Protein binder design against an ABM domain-containing protein

The target is the ABM domain-containing protein from Venturia.

Target sequence: MSTQSTIHITFELPPKSLPKFYNALKTLQQHVIAEPECVYFNCFELPKQPGKVRIVKIWNQDKKWRKEAQARKSYYEPFMRVVNALETKPKKVEALQPIEGFYFGR

Starting binder sequence: MSKFTVEVLAPQEVDGFVVVNFDAIDEDIEDPEEAPAIWSVVYDLEEKEYSLYKDNRGKVKEIDKNSEVFKYFVKLGKEVAAEEAKR

This is the structural model for those sequences.
């Protein structure tokens, strides 16, 4: 998988704000999954850590493509406006490099 | 360097990139289909590097980092990002 990118983004939000955050995320998700390059999108809570939420995205494209194509999409702005108003700490973005030989998806 | 009429679009952060898009018209181009483009200033938060892209009707080109137009748009993008950070 020489061209796959995995992105983890962890948000820290007041637990009372989660419904508003999830509503905005659902709209963003519809745009993201409509992209043919998106091969995975999911959202997770971190157990026993109220208000910590992680999204995981996998693209069948590398960082160069994410920078020149995906990052320029305008549909992120409404979501980021909601996040900027709600987050209690800056989000953490982790770009993960797959290790060859371990991938398995059913 | 061409003379541009520029409108800033709201900045955003996408997956570790800070992006400022500009809806710009190159005033030195007479063809109304070629003059407009979306210019994107992309700052990579990890590598701490700027890139500039020109998108004319879906045709995307990365702009030479040594060019005057690169310096011009990157300066505009830095100013927009700095104003947004005050919020």
């Amino acid at each position: 998988m020489s061209t796959q990118s995995t992105i983890h983004i962890t948000f820290e939000l007041p637990p009372k704000s989660l419904p508003k955050f999830y509503n905005a995320l659902k709209t963003l998700q519809q745009h993201v999954i409509a992209e043919p390059e998106c091969v995975y999108f999911n959202c997770f809570e971190l157990p026993k850590q109220p208000g910590k939420v992680r999204i995981v995205k996998i693209w069948n494209q590398d960082k160069k493509w994410r920078k020149e194509a995906q990052a320029r999409k305008s549909y992120y702005e409404p979501f980021m406006r909601v996040v900027n108003a709600l987050e209690t700490k800056p989000k953490k973005v982790e770009a993960l490099q797959p290790i060859e030989g371990f991938y398995f998806g059913r | 360097m061409s003379k541009f009429t520029v409108e800033v679009l709201a900045p955003q952060e996408v997956d570790g990139f800070v992006v400022v898009n500009f809806d710009a018209i190159d005033e030195d181009i007479e063809d109304p289909e070629e003059a407009p483009a979306i210019w994107s200033v992309v700052y990579d938060l990890e590598e701490k590097e700027y890139s500039l892209y020109k998108d004319n009707r879906g045709k995307v080109k990365e702009i030479d980092k040594n060019s005057e137009v690169f310096k011009y748009f990157v300066k505009l993008g830095k100013e927009v990002a700095a104003e947004e950070a005050k919020r």

Every structure and every verdict on binding here comes from a structure prediction model; nothing has been measured in an assay.

1. Does E13→D/F17→Y strengthen or weaken the complex with the target? Prediction: weakens it. In the starting design, binder E13 on strand 2 forms a salt bridge with target K91, and the shorter D13 keeps it. Binder F17, on strand 3, lies against target K63, R66, K67 and A71. Y17 keeps all four neighbors and adds a hydrogen bond to the backbone of K63. On paper nothing is lost, so the contacts do not explain the result, and with two changes made together neither can be singled out. The starting design remains the running best.

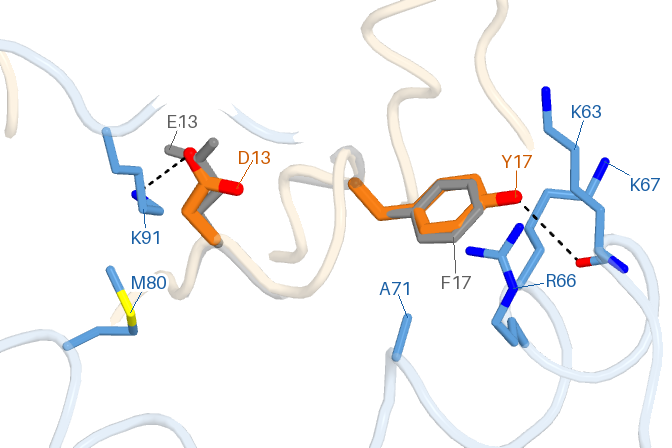
Close-up of E13→D/F17→Y, with the old side chains in gray, the new ones in orange and target residues K63, R66, K67, A71, M80 and K91 in blue. These views use one predicted model apiece and draw its polar contacts as dashes; only those that persist from model to model count as bonds in the text.

2. Tag the Y53→R variant with one of: better, worse, tie. Prediction: worse, by a wide margin. Binder Y53 sits on strand 5, where its ring covers target K67, E68 and R72. R53 makes only marginal contact with K67, E68 and A71. The disturbance spreads: binder Q12 loses its hydrogen bonds to the backbones of A71 and E77, and V14 shifts from A71 to Q70. Binder D15 does gain hydrogen bonds to W59 and, through its own backbone, to R66, but these do not rescue the variant. A likely reason is that a positive side chain is poorly suited to a spot beside K67 and R72, which are positive too. The starting design stays the running best.

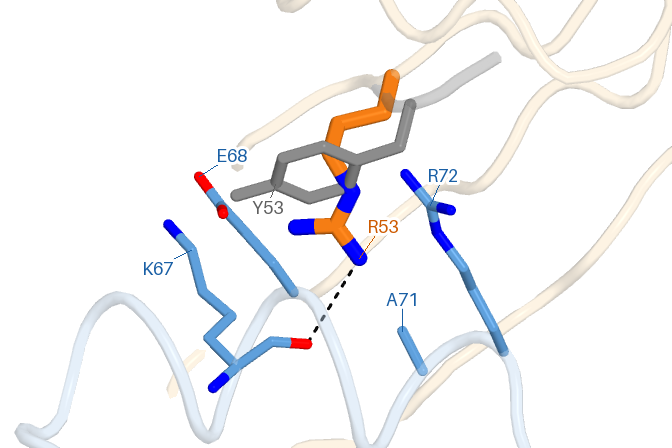
Close-up of Y53→R with target residues K67, E68, A71 and R72.

3. Give a verdict on A10→K/V42→W: tighter, looser, or same binding? Prediction: much looser. In the running best, binder A10 is a small loop residue resting against target E77, and binder V42 on strand 4 rests against the target's K67. With both changed, the model no longer places either residue reliably against the target, so there are no new contacts to read. One possible reason is bulk, since both replacements are much larger than the residues they displace. The variant cannot say which change does the harm. The running best is unchanged.

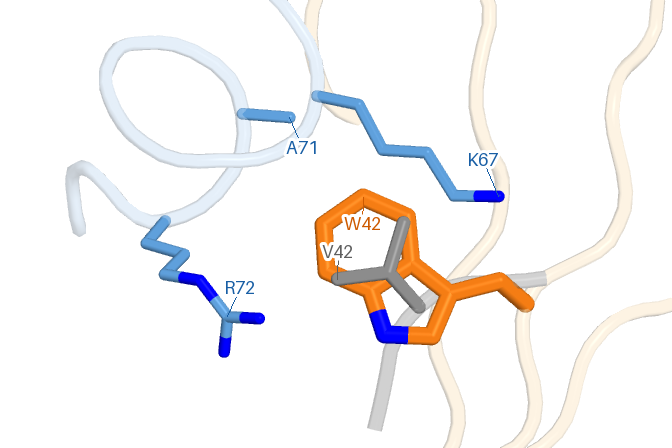
Close-up of V42→W with target residues K67, A71 and R72.

4. Does S40→M/E46→T/D55→N strengthen or weaken the complex with the target? Prediction: weakens it. Binder S40, on strand 4, hydrogen-bonds to target R72 and lies against it; M40 keeps only the packing. Binder E46, in a loop, has a salt bridge with target K63; T46 turns instead to V93, E94 and A95. Binder D55, on strand 5, has a salt bridge with R72, and N55 hardly meets that residue. Elsewhere, A10 leaves E77 and Q12 loses hydrogen bonds to the backbones of A71 and K73, while E13 gains packing on M80 and K91. The loss of two negative charges facing positive target residues probably contributes, though the three changes are not separated. The starting design is still the one to beat.

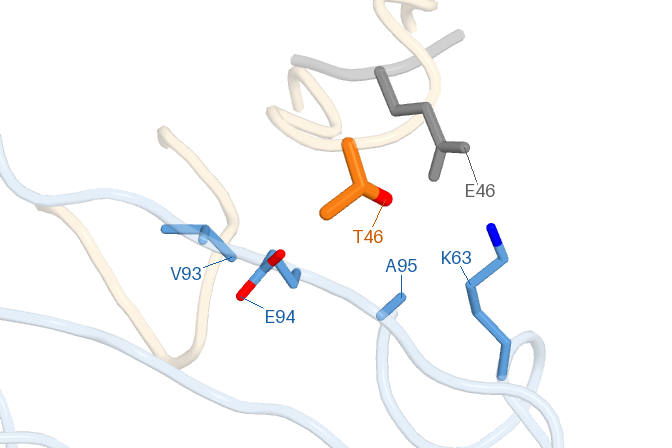
Close-up of E46→T with target residues K63, V93, E94 and A95.

5. Tag the D44→N variant with one of: better, worse, tie. Prediction: worse, and by a lot. Binder D44 lies on strand 4 and forms a salt bridge with target K63. N44 is almost the same size but carries no charge, and it has only slight contact with K63. The neighboring binder residue E46 loses its own salt bridge to the same lysine. Because this is a single change, the verdict belongs to position 44, and the likely reason is the missing negative charge. The running best does not move.

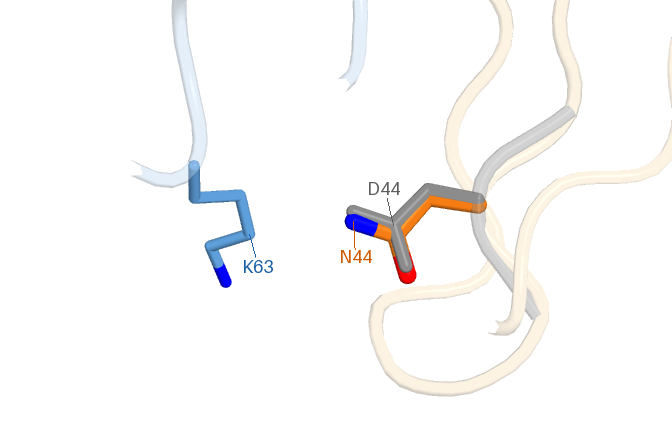
Close-up of D44→N with target residue K63.

6. Give a verdict on L9→D/S51→H: tighter, looser, or same binding? Prediction: about the same. Binder residue 9, in a loop, has no lasting contact with the target as either leucine or aspartate. Binder S51, on strand 5, only grazes target K67, whereas H51 packs against that lysine and hydrogen-bonds to it. In exchange, A10 lets go of E77 and Q12 loses its hydrogen bond to the backbone of A71. The gain at K67 may simply be offset by those losses. Neither change is carried forward.

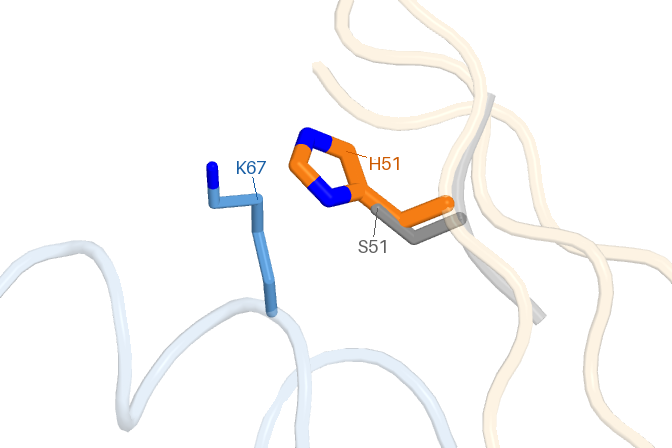
Close-up of S51→H with target residue K67.

7. Does V14→I/D44→F/E46→D strengthen or weaken the complex with the target? Prediction: weakens it severely. Binder V14, on strand 2, sits against target A71 and Y76; I14 keeps Y76 but trades A71 for Q70. F44 packs on K63 and K67 where D44 had a salt bridge with K63. D46, one carbon shorter than glutamate, has no lasting contact with the target. Binder F17 also leaves K63 and A71 for Q70, and Q12 loses its hydrogen bond to the A71 backbone, though the backbone of D15 gains one to R66. Losing both salt bridges to K63 is the likeliest reason, but the three changes are tested only together. The starting design remains the running best.

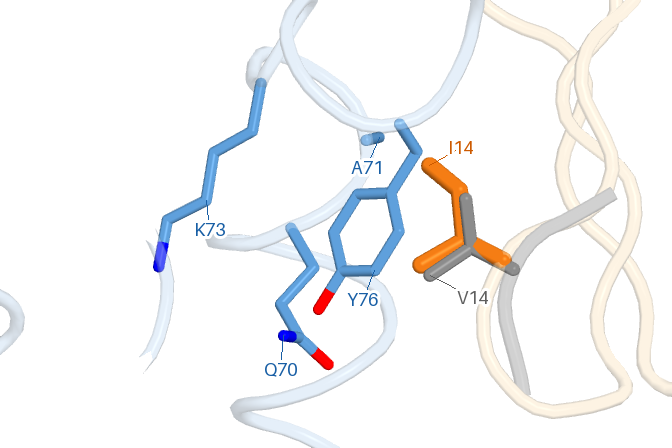
Close-up of V14→I with target residues Q70, A71, K73 and Y76.

8. Tag the G16→E variant with one of: better, worse, tie. Prediction: better. Binder G16 is a loop residue with no side chain to offer, and it only brushes target V93. E16 reaches two positive target residues, K63 and R66, and forms salt bridges with both. Its neighbor D15 gains a salt bridge with R66, and E13 now also packs on K91. Opposite charges are the natural explanation, and here a single change isolates the effect. E16 is carried forward, so the running best is now the starting design with G16→E.

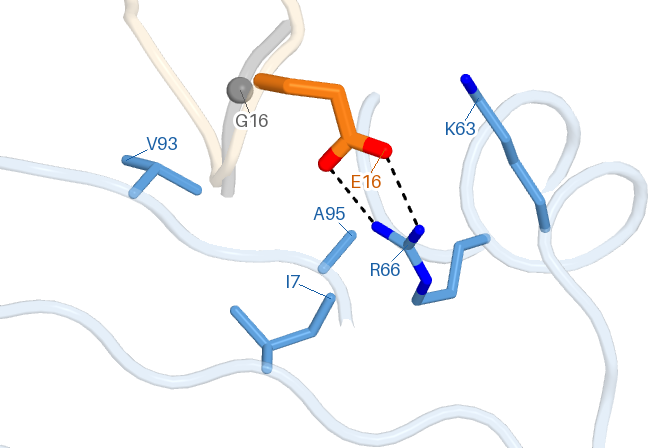
Close-up of G16→E with target residues I7, K63, R66, V93 and A95.

9. Give a verdict on A10→V/E13→M/F17→R: tighter, looser, or same binding? Prediction: far looser. V10 keeps the packing of A10 on target E77. M13 gives up the salt bridge with K91 and has only light contact with Y76, M80 and K91. R17 replaces the phenylalanine ring, keeps R66 and K67 as neighbors, and loses K63 and A71. Binder N21 gains a hydrogen bond to the backbone of A71 and I38 reaches R72, but V14 leaves A71, and S40 and Y53 leave R72. A plausible reason is that R17 brings its positive charge close to R66, which repels it. The contributions of the three changes remain unseparated, and the running best keeps A10, E13 and F17.

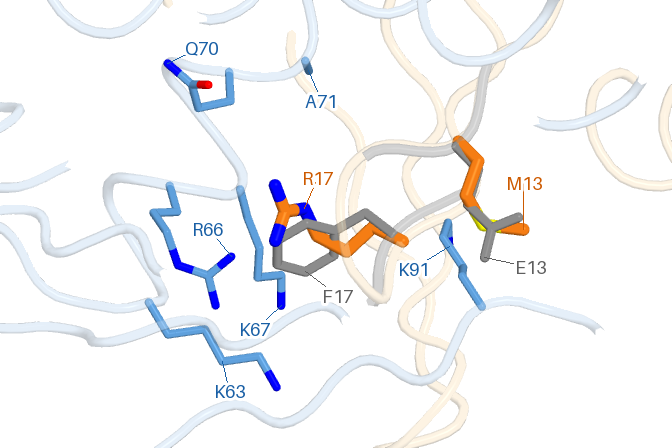
Close-up of E13→M/F17→R with target residues K63, R66, K67, Q70, A71 and K91.

10. Does N21→Q strengthen or weaken the complex with the target? Prediction: does neither, to any clear degree. Binder N21, on strand 3, is only in glancing contact with target R72. The longer Q21 hydrogen-bonds to the backbone of R72. At the same time, A10 loses its packing on E77 and Y53 loses its packing on R72. One new hydrogen bond set against two lost contacts may be why the balance hardly shifts. N21 stays in the running best.

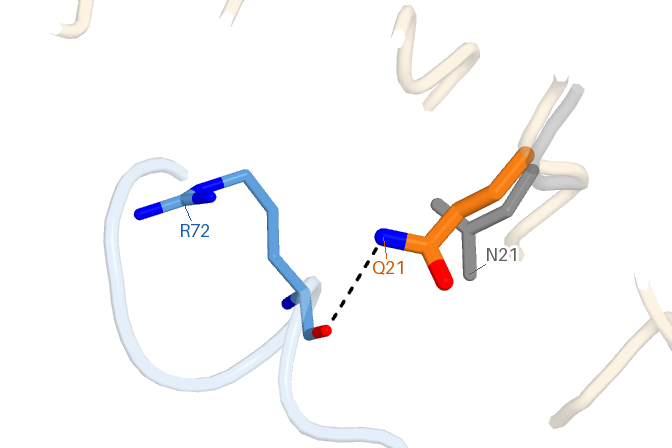
Close-up of N21→Q with target residue R72.

11. Tag the D55→N variant with one of: better, worse, tie. Prediction: worse. Binder D55 packs on target R72 and forms a salt bridge with it. N55 gives that up for a hydrogen bond to the backbone of A71. Around it, V14 and F17 move from A71 to Q70, V19 also meets Q70, and Q12 loses its hydrogen bond to the A71 backbone. This time the change stands alone, so in this background the loss belongs to position 55. The likely reason is that a neutral amide cannot replace a negative charge facing arginine. D55 is kept in the running best.

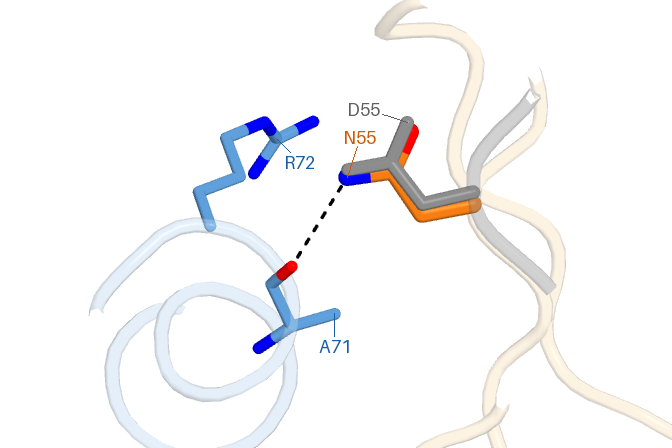
Close-up of D55→N with target residues A71 and R72.

12. Give a verdict on N21→H/I38→F: tighter, looser, or same binding? Prediction: about the same. H21 packs on target R72, which N21 only grazes. Binder I38, on strand 4, has no lasting target contact, and F38 manages no more than a light touch on R72. The added contact is small and all on one residue, which may be why it counts for little. The running best is unchanged.

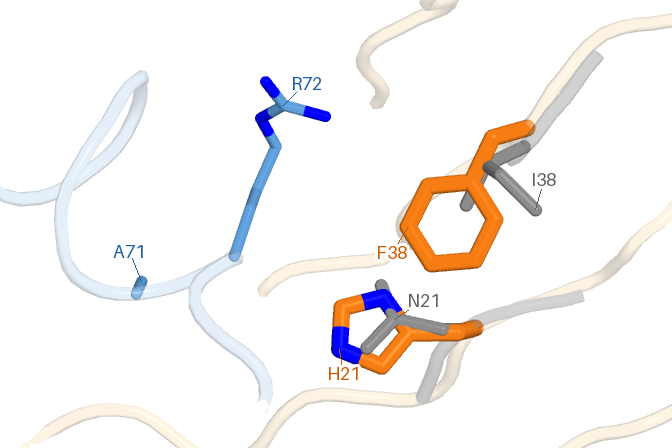
Close-up of N21→H/I38→F with target residues A71 and R72.

13. Does Q12→Y/E16→G/W39→Y strengthen or weaken the complex with the target? Prediction: does neither, to any clear degree. Binder Q12, on strand 2, hydrogen-bonds to the backbones of target A71, K73 and E77 and packs on E77. Y12 hydrogen-bonds to the backbones of A71, R72 and K73, and its ring spreads over S74, Y76, E77 and M80. Meanwhile G16 gives up the salt bridges of E16 with K63 and R66, D15 loses its salt bridge with R66, and E13 no longer packs on K91. Residue 39 has no lasting target contact either way. It may be that the wider packing of Y12 pays for the charges lost at 16. The running best keeps Q12, E16 and W39.

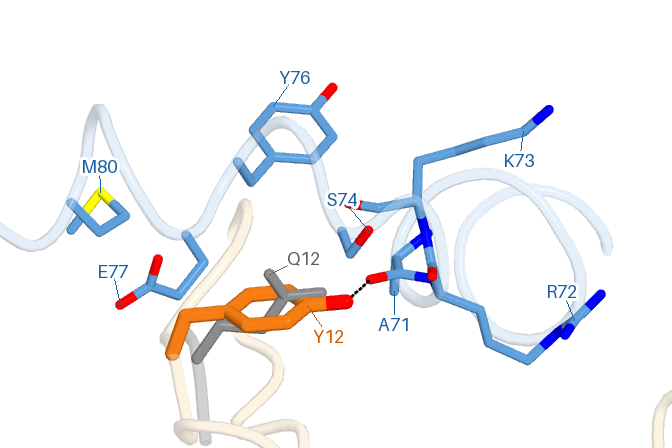
Close-up of Q12→Y with target residues A71, R72, K73, S74, Y76, E77 and M80.

14. Tag the Q12→Y/N21→H variant with one of: better, worse, tie. Prediction: better. Y12 again hydrogen-bonds to the backbones of target A71, R72 and K73 and covers S74, Y76 and E77. H21 packs on R72 and hydrogen-bonds to its backbone. Binder S51 gains packing on K67 while Y53 loses it. The larger aromatic surface of Y12 is a reasonable source of the gain, but the two changes arrive together, so the credit is shared. Both are carried forward, and the running best now holds Y12, E16 and H21.

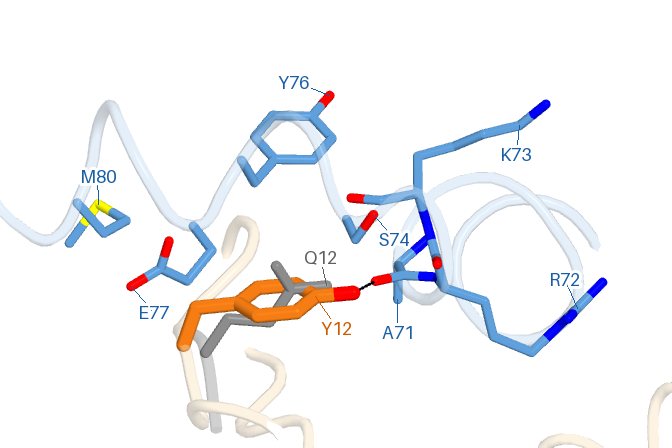
Close-up of Q12→Y with target residues A71, R72, K73, S74, Y76, E77 and M80.

15. Give a verdict on E13→K/P36→K/D55→N: tighter, looser, or same binding? Prediction: tighter. K13 gives up the salt bridge of E13 with target K91 and has only slight contact with M80. Residue 36, on strand 4, has no lasting target contact before or after. N55 trades its salt bridge with R72 for a hydrogen bond to the backbone of A71, the same swap that predicts worse when made alone. Y12 gains M80 but loses S74 and its hydrogen bonds to the backbones of A71 and R72, while V14 reaches Q70 and E16 packs on K63. These contacts do not explain the improvement, and none of the three changes can claim it. All three join the running best.

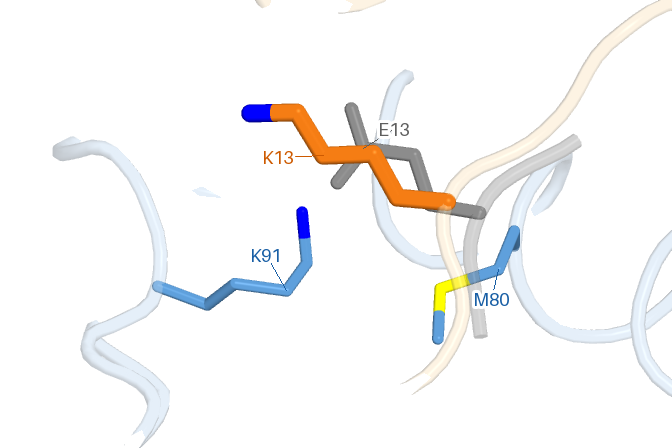
Close-up of E13→K with target residues M80 and K91.

16. Does D15→M/F17→T strengthen or weaken the complex with the target? Prediction: weakens it drastically. In the running best, binder D15 packs on target I7 and forms salt bridges with K57 and R66, while F17 lies against K63, R66 and K67. With M15 and T17, the model cannot settle either residue against the target. The likely reason is that one change removes a negative charge amid positive residues and the other removes an aromatic ring, though the two are not tested apart. D15 and F17 stay.

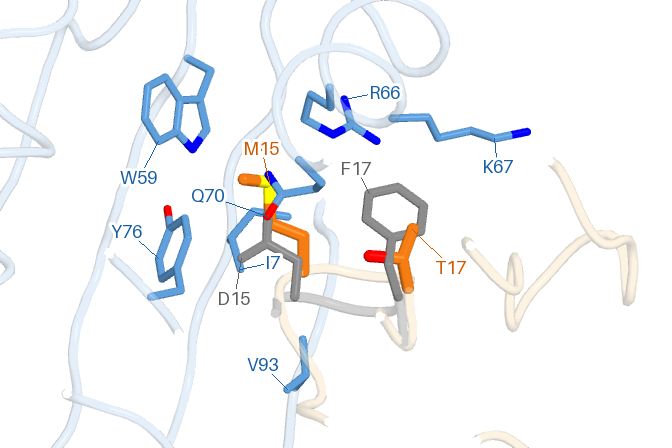
Close-up of D15→M/F17→T with target residues I7, W59, R66, K67, Q70, Y76 and V93.

The overall best is the variant from trial 15, which differs from the starting design by Q12→Y, E13→K, G16→E, N21→H, P36→K and D55→N, and is predicted to bind far better than it.

Final binder sequence: MSKFTVEVLAPYKVDEFVVVHFDAIDEDIEDPEEAKAIWSVVYDLEEKEYSLYKNNRGKVKEIDKNSEVFKYFVKLGKEVAAEEAKR

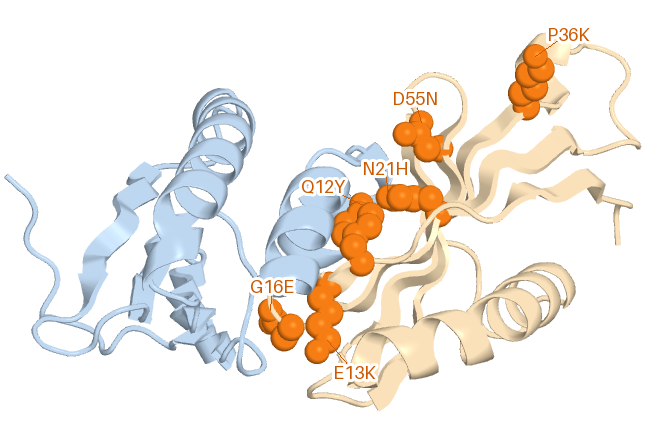
The whole final complex, with the target in pale blue, the binder in pale orange and the side chains that differ from the start as orange spheres.

What does this target want from a binder? First, the predictions favor negative charge facing its positive patch of K57, K63 and R66. Binder D15, E16, D44 and E46 supply it in the final model. The evidence is firmest at 44, where removing the charge alone is predicted to be very costly, and at 16, where adding it alone is predicted to help. At 15 and 46 the losing changes came in company, so the case is suggestive.

Second, they favor aromatic rings beside the target helix carrying K67. Y53 is best left alone, since arginine there is predicted to be far worse. F17 also looks important: tyrosine, arginine and threonine all appear in losing variants, though never alone. Y12 seems to suit the surface around Y76, E77 and M80, with its credit shared or offset each time. Small or medium nonpolar residues at 10, 14 and 42 fit the final model, and bulk at 42 is a risk, not a proven fault.

Some positions stay open. H21 is acceptable, but its own contribution is unclear. Asparagine at 55 is predicted to hurt alone yet belongs to the best design, and lysine at 13 is likewise known only in combination. The predictions therefore advise against placing positive charge next to K67 and R66, against neutralizing the acids that face K63, and against assuming that a change judged in one background keeps its verdict in another.